The target was a PaaI family thioesterase from Cellvibrionales.

Target sequence: MMNPESFNKDDQDNLPGLLGIKVLEVGKSRLVAKLDVTRKHMAINGYLHAGSVISLADSSAGYGCMANLPEDATGFTTIEIKSNLLGTVTKGTVRCVASCIHSGRTTQIWECEVISEDSKKMLAKFSCTQLILYR

Starting nanobody binder, numbered sequentially along the chain: EVQLVESGGGLVQPGGSLRLSCTTSTSLDSLDVVGWYRQAPGKQRELVASINKRGDAAYADSMKGRFTISRDNARNTVFLEMNNLTTEDTAVYYCNAIRGEGSTTWLLYWGQGTQVTVSS

Structure prediction before any mutation:
């Protein structure tokens, strides 16, 4: 099983690292990540940019899929994402819990709940579909 | 298709050392991450160490200080140096590589594994 340190180190110089996304837990059908909000995560109106939230969720789901590929699979590609933006914050820590809600031979569906740690408010519901690749 | 071939496994006494090699059929610069995993009998496969194309290494907590991962681009080879081995390190060691294609696709390759046995 891949662990949080490997995901965090591998992406530290890429977009997840730029945004400060950190994987906290890697499980069989679940992955937990966070980011600590800074000014660089904000949109011009002073609220958390939707792209910061989506990037956290997409990274979490991708890491989850990578860690939970079928034994004979050679990879995956993300073919659809959708996010409903339900709240926002101006500071603090944002947590994402990615859960695999469907794991078939050719597709996985991951859902993410993005939550403010401080207020416990839901900021987004995110879903994605990964196509599982074989030789 | 990327092929990964492990070598360097074998029988070693407790306290001993081994160096594993993973030779890739393509340039290491084309692989985003190369890593070592191990699987002991009755256990799940677990990360030992990984190294990305920039040379950043990551280690499982139990391997820190005893194991070192490194890469040699000229030989298309990633090494795992294992020191102070114990019977708990007995496992099949697998090389793994991760390669992204485009913005949404990730491919994973596995070697066949090499047996490491630590016993007196």
């Amino acid at each position: 099983m891949m662990n949080p340190e490997s995901f965090n180190k591998d992406d530290q110089d890429n977009l997840p690292g730029l945004l400060g996304i950190k994987v906290l837990e890697v499980g069989k059908s679940r992955l937990v990540a966070k980011l600590d909000v800074t000014r660089k995560h904000m949109a011009i109106n002073g609220y958390l940019h939707a792209g910061s939230v989506i990037s956290l969720a997409d990274s979490s789901a991708g890491y989850g899929c990578m860690a939970n590929l079928p034994e004979d699979a050679t990879g995956f590609t993300t073919i659809e994402i959708k996010s409903n933006l339900l709240g926002t914050v101006t500071k603090g820590t944002v947590r994402c819990v990615a859960s695999c809600i469907h794991s078939g031979r050719t597709t996985q569906i991951w859902e993410c709940e993005v939550i403010s740690e401080d207020s416990k408010k839901m900021l987004a519901k995110f879903s994605c579909t990964q196509l599982i690749l074989y030789r | 298709e990327v092929q990964l071939v492990e070598s360097g496994g074998g029988l070693v006494q407790p306290g001993g050392s081994l160096r594993l090699s993973c030779t890739t059929s393509t340039s290491l610069d084309s692989l985003d991450v190369v890593g070592w995993y191990r699987q002991a009998p009755g256990k799940q496969r677990e990360l030992v160490a990984s190294i990305n194309k920039r040379g950043d290494a990551a280690y499982a907590d139990s391997m820190k200080g005893r194991f070192t991962i490194s890469r040699d681009n000229a030989r298309n080879t990633v090494f795992l140096e294992m020191n102070n081995l114990t019977t708990e390190d007995t496992a099949v060691y697998y090389c793994n590589a991760i390669r992204g294609e485009g913005s949404t696709t990730w491919l994973l390759y596995w070697g066949q594994g090499t047996q490491v046995t630590v016993s007196s």

All structures and outcomes were computed rather than measured, with each reported effect resting on a prediction of the interface.

## Candidate 1

The first changes to the binder were Val33Ile + Tyr59Ser + Trp106Leu. Val33 in CDR1 had rested against target Asp10, and Tyr59 in CDR2 had grazed target Asn3 and Glu5. Trp106 in CDR3 had covered target Met66 and Phe76, sharing a backbone hydrogen bond with the latter. Predicted affinity was lower than that of the starting design, which was retained. No reliable pose emerged. Leucine may have been a poor substitute for a flat aromatic ring, but its effect was not isolated.

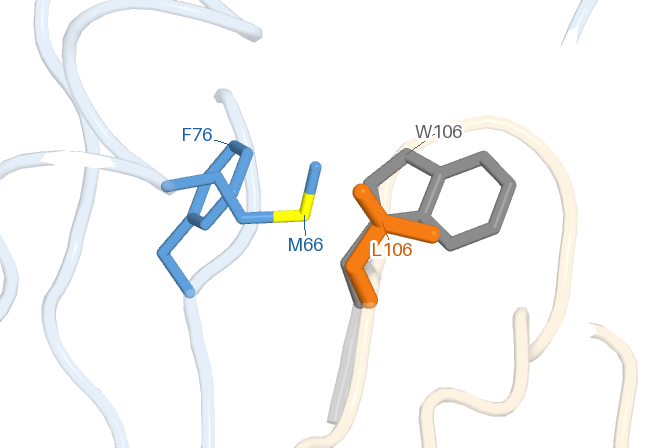
Trp106Leu beside target Met66 and Phe76, with the old side chain in gray, the new one in orange and target residues in blue. These views use one predicted model apiece and draw its polar contacts as dashes; the text follows the consensus of the predictions, so the two can differ.

## Candidate 2

Ala58Arg + Leu107Ile altered a CDR2 alanine lying against target Glu5 and Ser6, and a CDR3 leucine that skimmed target Thr74, Gly75 and Leu133. With these changes, the modelled association seemed to hold, and the starting design stayed in place. The binder shifted, with Arg58 meeting target Lys9 and Gln12 and forming a salt bridge to Asp13, while Ile107 touched target Thr74. Binder Arg54 lost its own bridge to that aspartate, so gains and losses may have cancelled.

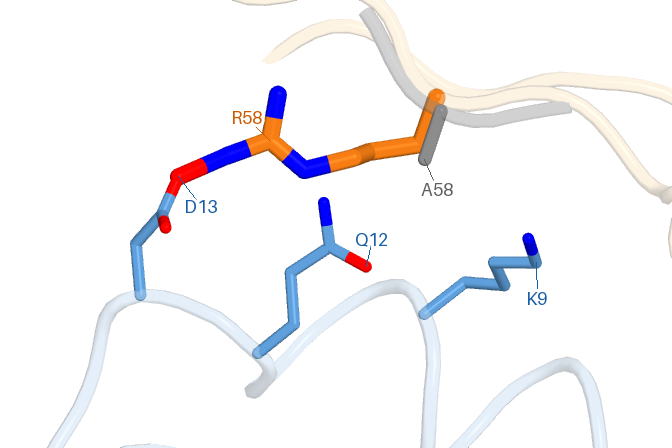
Ala58Arg near target Lys9, Gln12 and Asp13, with the old binder superimposed on the new pose.

## Candidate 3

Ala58Gly + Ile98Val + Thr105Arg combined a change to the same alanine with two in CDR3. Ile98 had contacted target Met2 and Met66, and Thr105 had touched and hydrogen-bonded to target Thr77. The combination hurt predicted binding and was discarded. The binder could not be placed with confidence, leaving lost packing, greater flexibility and crowding by arginine all as possible causes.

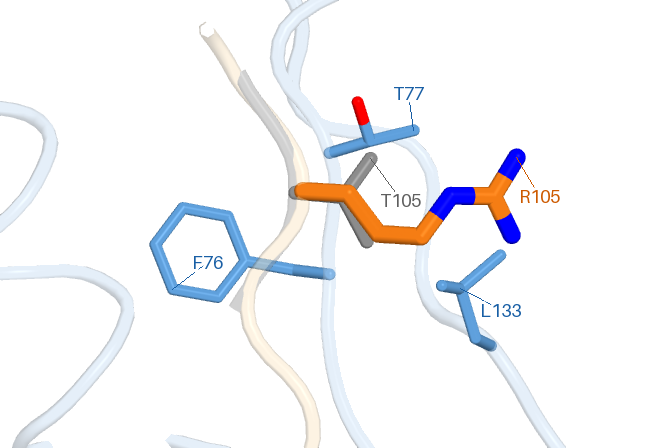
Thr105Arg with target Phe76, Thr77 and Leu133.

## Candidate 4

Trp106Tyr alone replaced the binder's indole ring over target Met66 and Phe76. The prediction was that, should this change be made, recognition would improve, and the candidate became the best design so far. Tyrosine preserved both contacts and the backbone bond to target Phe76, while binder Ser50 and Asn52 gained hydrogen bonds to target Asp10. The smaller ring may have let CDR2 settle more favorably while still covering the hydrophobic surface.

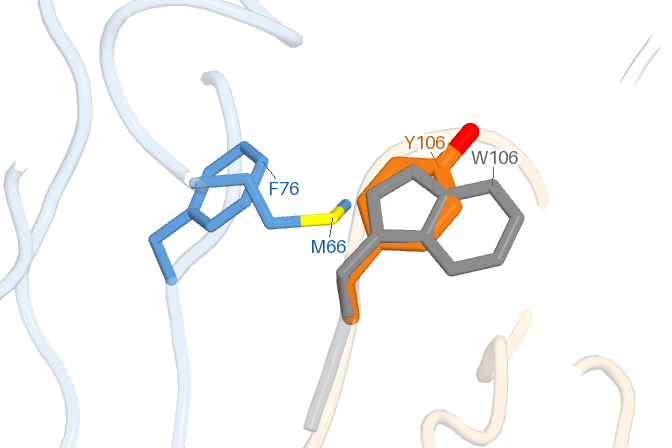
Trp106Tyr with target Met66 and Phe76.

## Candidate 5

Asp56Thr + Leu108Phe came next. In CDR2, Asp56 had hydrogen-bonded to target Gln12 but lay near the like charge of target Asp13. In CDR3, Leu108 had touched target Leu69 and paired with the backbone of Thr74. Computed binding was better than that of the best design so far, and both changes were kept.

Thr56 retained the hydrogen bond and reached target Lys9. Phe108 kept the leucine's interactions and added packing against target Met66, Thr74, Gly75 and Phe76. Reduced repulsion, broader packing or both probably outweighed the loss of the salt bridge between binder Arg54 and target Asp13.

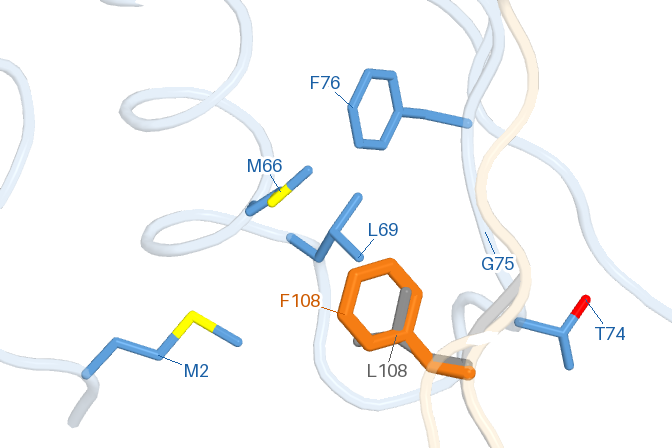
Leu108Phe among target Met2, Met66, Leu69, Thr74, Gly75 and Phe76.

## Candidate 6

Arg54Phe removed the charge from a CDR2 residue that still leaned on target Asp13. With this change, the predicted association appeared to hold, and it was not adopted. Phenylalanine touched the same aspartate, which gained hydrogen bonds from binder Asn52 and Thr56, although Thr56 lost its bond to target Gln12. A positive charge at binder position 54 therefore seemed dispensable.

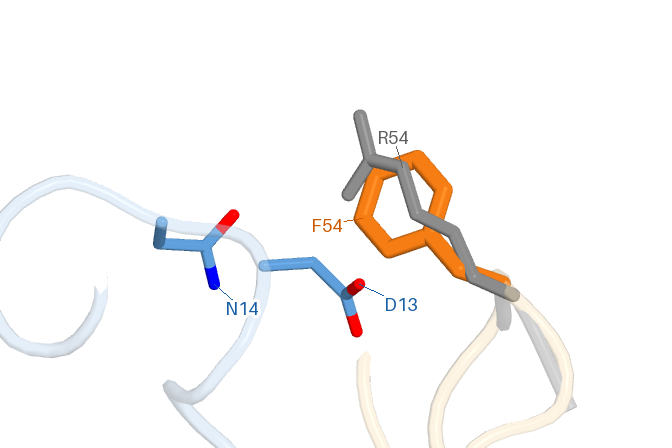
Arg54Phe with target Asp13 and Asn14.

## Candidate 7

Ser50Lys + Ala57Ser lay within CDR2, where Ser50 had hydrogen-bonded to target Asp10 and Ala57 had scarcely reached target Lys9. The pair severely hurt predicted binding and was dropped. Ser57 remained peripheral, while Lys50 contacted target Ser6 and formed a salt bridge with Asp10. However, binder Val33 and Asn52 lost their interactions with that aspartate, and framework Arg45 lost its backbone bond to target Met1. The long lysine probably disrupted more than its charge could repay.

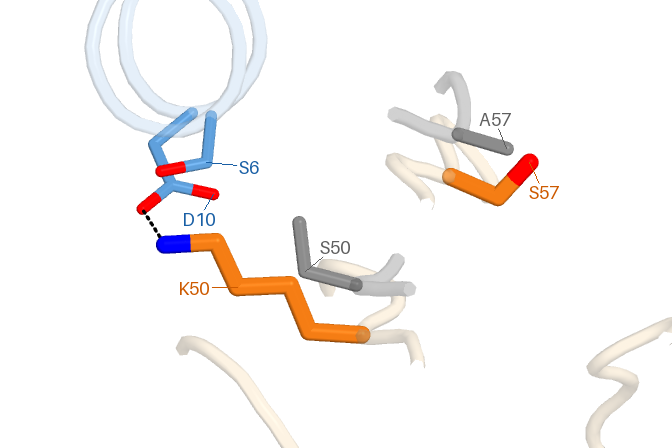
Ser50Lys + Ala57Ser with target Ser6 and Asp10.

## Candidate 8

Ser50Tyr + Thr104Pro + Leu107Trp changed the serine bonded to target Asp10, the leucine skimming target Thr74, Gly75 and Leu133, and a CDR3 threonine hydrogen-bonded to target Thr77 and Thr78. Recognition was predicted to deteriorate sharply should these changes be made, and the candidate was set aside. No dependable pose was obtained. Proline lacks both a hydroxyl and a backbone amide hydrogen and could have spoiled pairing with the target strand, although bulk at position 50 was also a plausible cause.

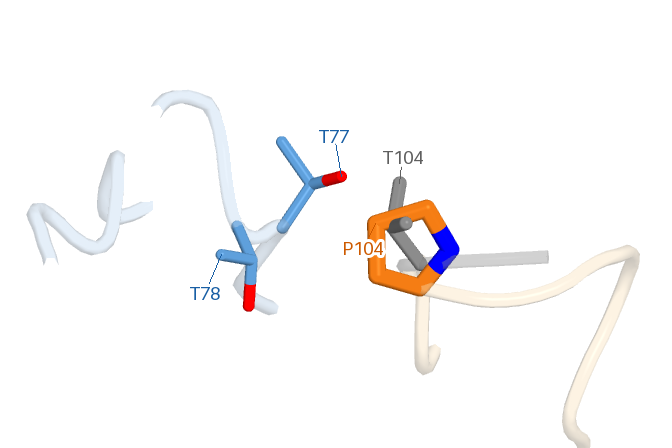
Thr104Pro with target Thr77 and Thr78.

## Candidate 9

In Ala57Thr + Ala58Tyr + Leu107Trp, only Ala58 had been closely engaged, against the target's helical Glu5, Ser6 and Lys9. Ala57 had brushed that lysine, and Leu107 the target strands. Predicted binding was better than that of the best design so far, and all three changes were carried forward.

Tyr58 maintained the helix contacts and added a hydrogen bond to target Asn3, while Trp107 lay against target Thr74, Leu133 and Arg135. Since Thr57 remained marginal, the aromatic residues were the likelier contributors, though their shares could not be separated.

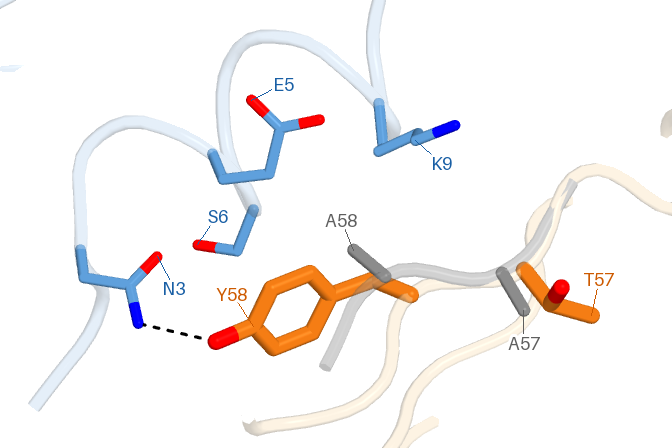
Ala57Thr + Ala58Tyr with target Asn3, Glu5, Ser6 and Lys9.

## Candidate 10

Tyr58Lys + Tyr106His replaced two binder tyrosines, the first at target Asn3 and the adjoining helix, the second over target Met66 and Phe76. The variant's computed affinity was far lower, so both tyrosines stayed. In a shifted pose, Lys58 formed a salt bridge with target Asp13, and binder Val33, Ser50 and Asn52 lost their hold on target Asp10. His106 kept its interactions with target Phe76 but not Met66. Lysine may have drawn CDR2 out of position, and the smaller, more polar histidine may have covered the hydrophobic surface less well.

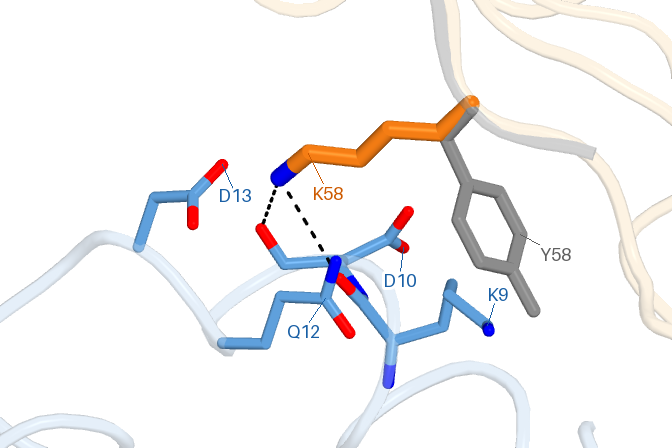
Tyr58Lys near target Lys9, Asp10, Gln12 and Asp13, with the old binder superimposed on the new pose.

## Candidate 11

Ser50Lys + Phe108Tyr altered the serine bonded to target Asp10 and the ring seated among target Met66, Leu69 and Thr74 to Phe76. With this pair, the modelled association deteriorated greatly, and neither change was kept. Lys50 again bridged to target Asp10, while binder Val33 and Arg45 again lost their interactions with target Asp10 and Met1. Tyr108 no longer touched target Met66. The recurring losses implicated lysine, although a cost from the added hydroxyl could not be excluded.

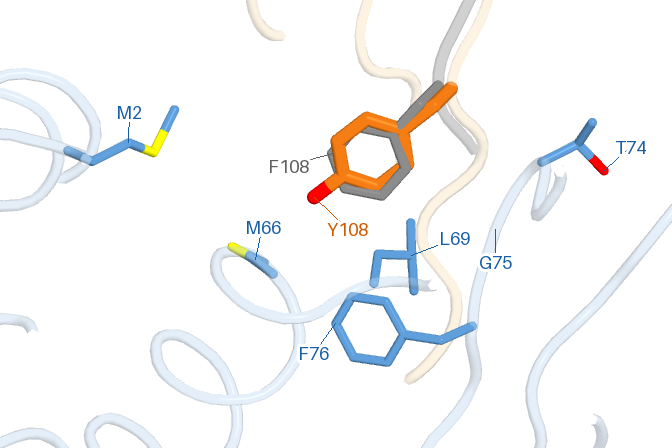
Phe108Tyr among target Met2, Met66, Leu69, Thr74, Gly75 and Phe76.

## Candidate 12

Arg54Thr + Tyr106Phe concerned the binder residues facing target Asp13 and target Met66 and Phe76, respectively. The pair left predicted binding essentially unchanged and was not taken up. Thr54 added a hydrogen bond to the aspartate, and Phe106 reproduced the tyrosine's contacts. This suggested that the ring at position 106 mattered more than its hydroxyl.

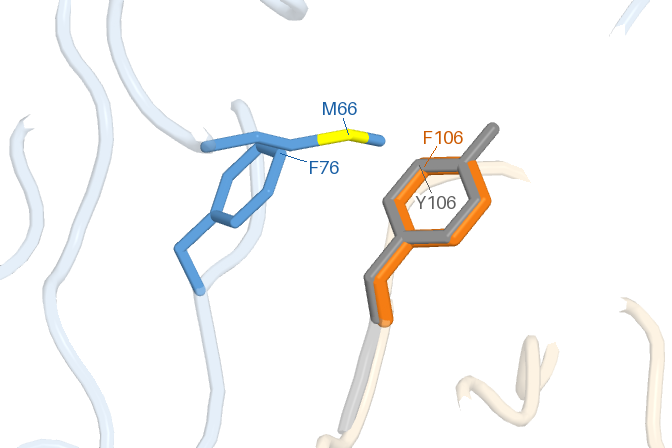
Tyr106Phe with target Met66 and Phe76.

## Candidate 13

Thr56Tyr + Tyr58Gln + Thr105Glu replaced binder residues that had hydrogen-bonded to target Asp13, Asn3 and Thr77, respectively. The first two had also rested on the target helix. Were these changes made, recognition was expected to deteriorate severely, so the best design so far stood. Without a trustworthy pose, the contacts offered no explanation. Crowding at 56, loss of the ring at 58 and a charge at 105 might each have contributed.

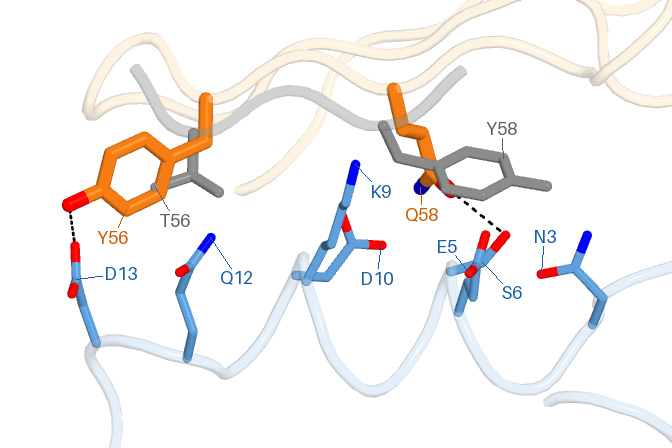
Thr56Tyr + Tyr58Gln with target Asn3, Glu5, Ser6, Lys9, Asp10, Gln12 and Asp13.

## Candidate 14

Tyr58Ser alone removed the ring that spanned target Glu5, Ser6 and Lys9 and carried a hydrogen bond to Asn3. Modelled binding was worse than that of the best design so far, and tyrosine was retained. Serine still touched target Ser6 and Lys9 and bonded to the backbone of the former, but reached neither Asn3 nor Glu5. A small hydroxyl side chain apparently could not replace tyrosine's reach and surface.

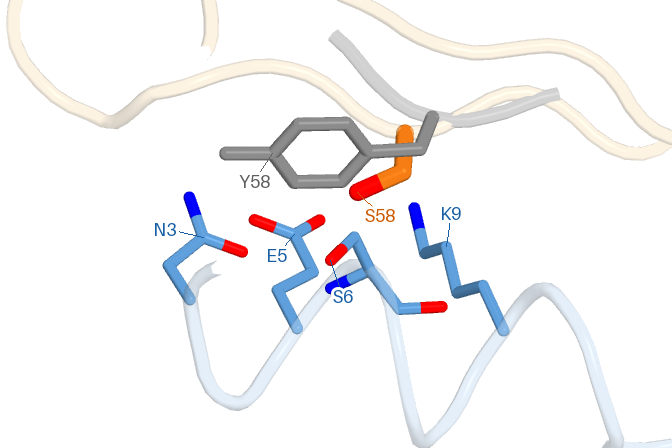
Tyr58Ser with target Asn3, Glu5, Ser6 and Lys9.

## Candidate 15

Thr105Val exchanged a hydroxyl for a methyl group in a binder residue that touched and hydrogen-bonded to target Thr77. The variant's predicted affinity was lower, and threonine stayed. Valine preserved the packing but not the hydrogen bond, and neighboring Thr104 lost its packing and backbone bond with target Thr78. Because the two side chains are similar in size, the hydroxyl probably helped align CDR3 with the target strand.

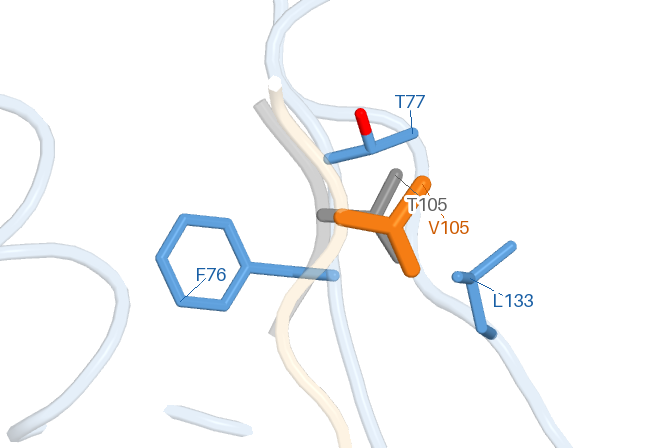
Thr105Val with target Phe76, Thr77 and Leu133.

## Candidate 16

In Asp32Asn + Lys53Arg + Arg54Ser, neither Asp32 in CDR1 nor Lys53 in CDR2 had made persistent contact, whereas Arg54 had touched target Asp13. With these changes, the predicted association improved, and all were adopted. Asn32 and Arg53 still lacked a steady partner, and Ser54 stayed against the aspartate. Binder Asn52 gained a hydrogen bond to target Asp13, and Thr56 gained contact with target Gln12. A subtle adjustment of CDR2 was plausible, but no single change could be credited.

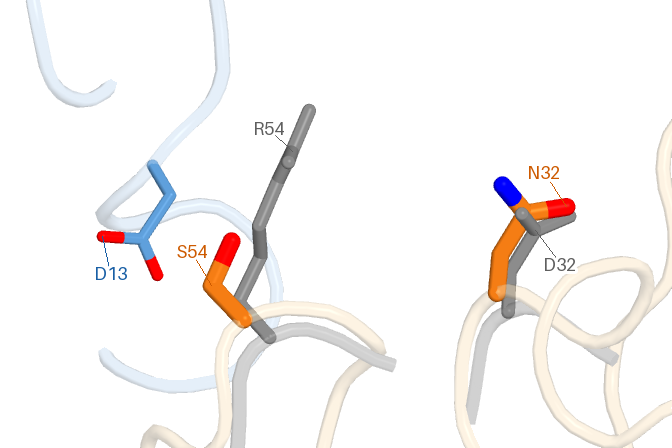
Asp32Asn + Arg54Ser with target Asp13.

## The resulting design and the target's preferences

Candidate 16 was the best design overall, with a confidently modelled interface and far better predicted binding than the starting nanobody. It carried Asp32Asn + Lys53Arg + Arg54Ser + Asp56Thr + Ala57Thr + Ala58Tyr + Trp106Tyr + Leu107Trp + Leu108Phe.

Final sequence: EVQLVESGGGLVQPGGSLRLSCTTSTSLDSLNVVGWYRQAPGKQRELVASINRSGTTYYADSMKGRFTISRDNARNTVFLEMNNLTTEDTAVYYCNAIRGEGSTTYWFYWGQGTQVTVSS

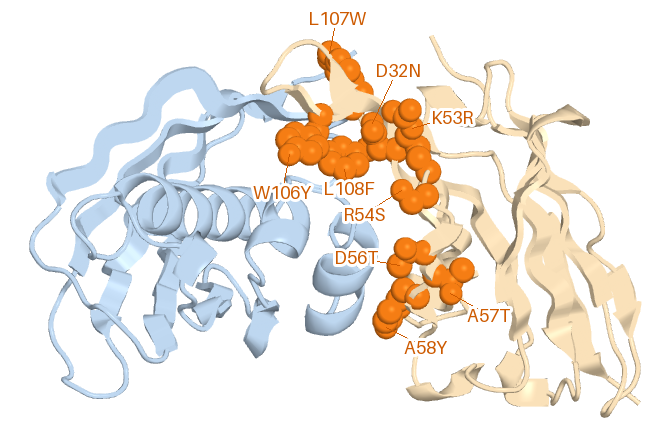
The final complex, with the target in pale blue, the binder in pale orange and side chains that differ from the start as orange spheres.

The predictions favored a CDR3 that paired its backbone with target Thr74, Phe76 and Thr78, with threonines at binder positions 104 and 105 hydrogen-bonding to target Thr77. Aromatic residues completed this surface: tyrosine, or apparently phenylalanine, at 106 over target Met66 and Phe76, tryptophan at 107 against target Leu133 and Arg135, and phenylalanine at 108 beside target Leu69. Support for the last two came only from combined changes.

Around the target's N-terminal helix, the predictions favored serine at binder position 50 facing target Asp10, a compact neutral residue such as threonine at 56 near target Asp13, and tyrosine at 58. Position 54 tolerated varied side chains. They disfavored serine at 58 and loss of the hydroxyl at 105. On the less direct evidence of combined changes, they also disfavored proline at 104, leucine or histidine at 106, and large residues at 50, even one that offered a new salt bridge.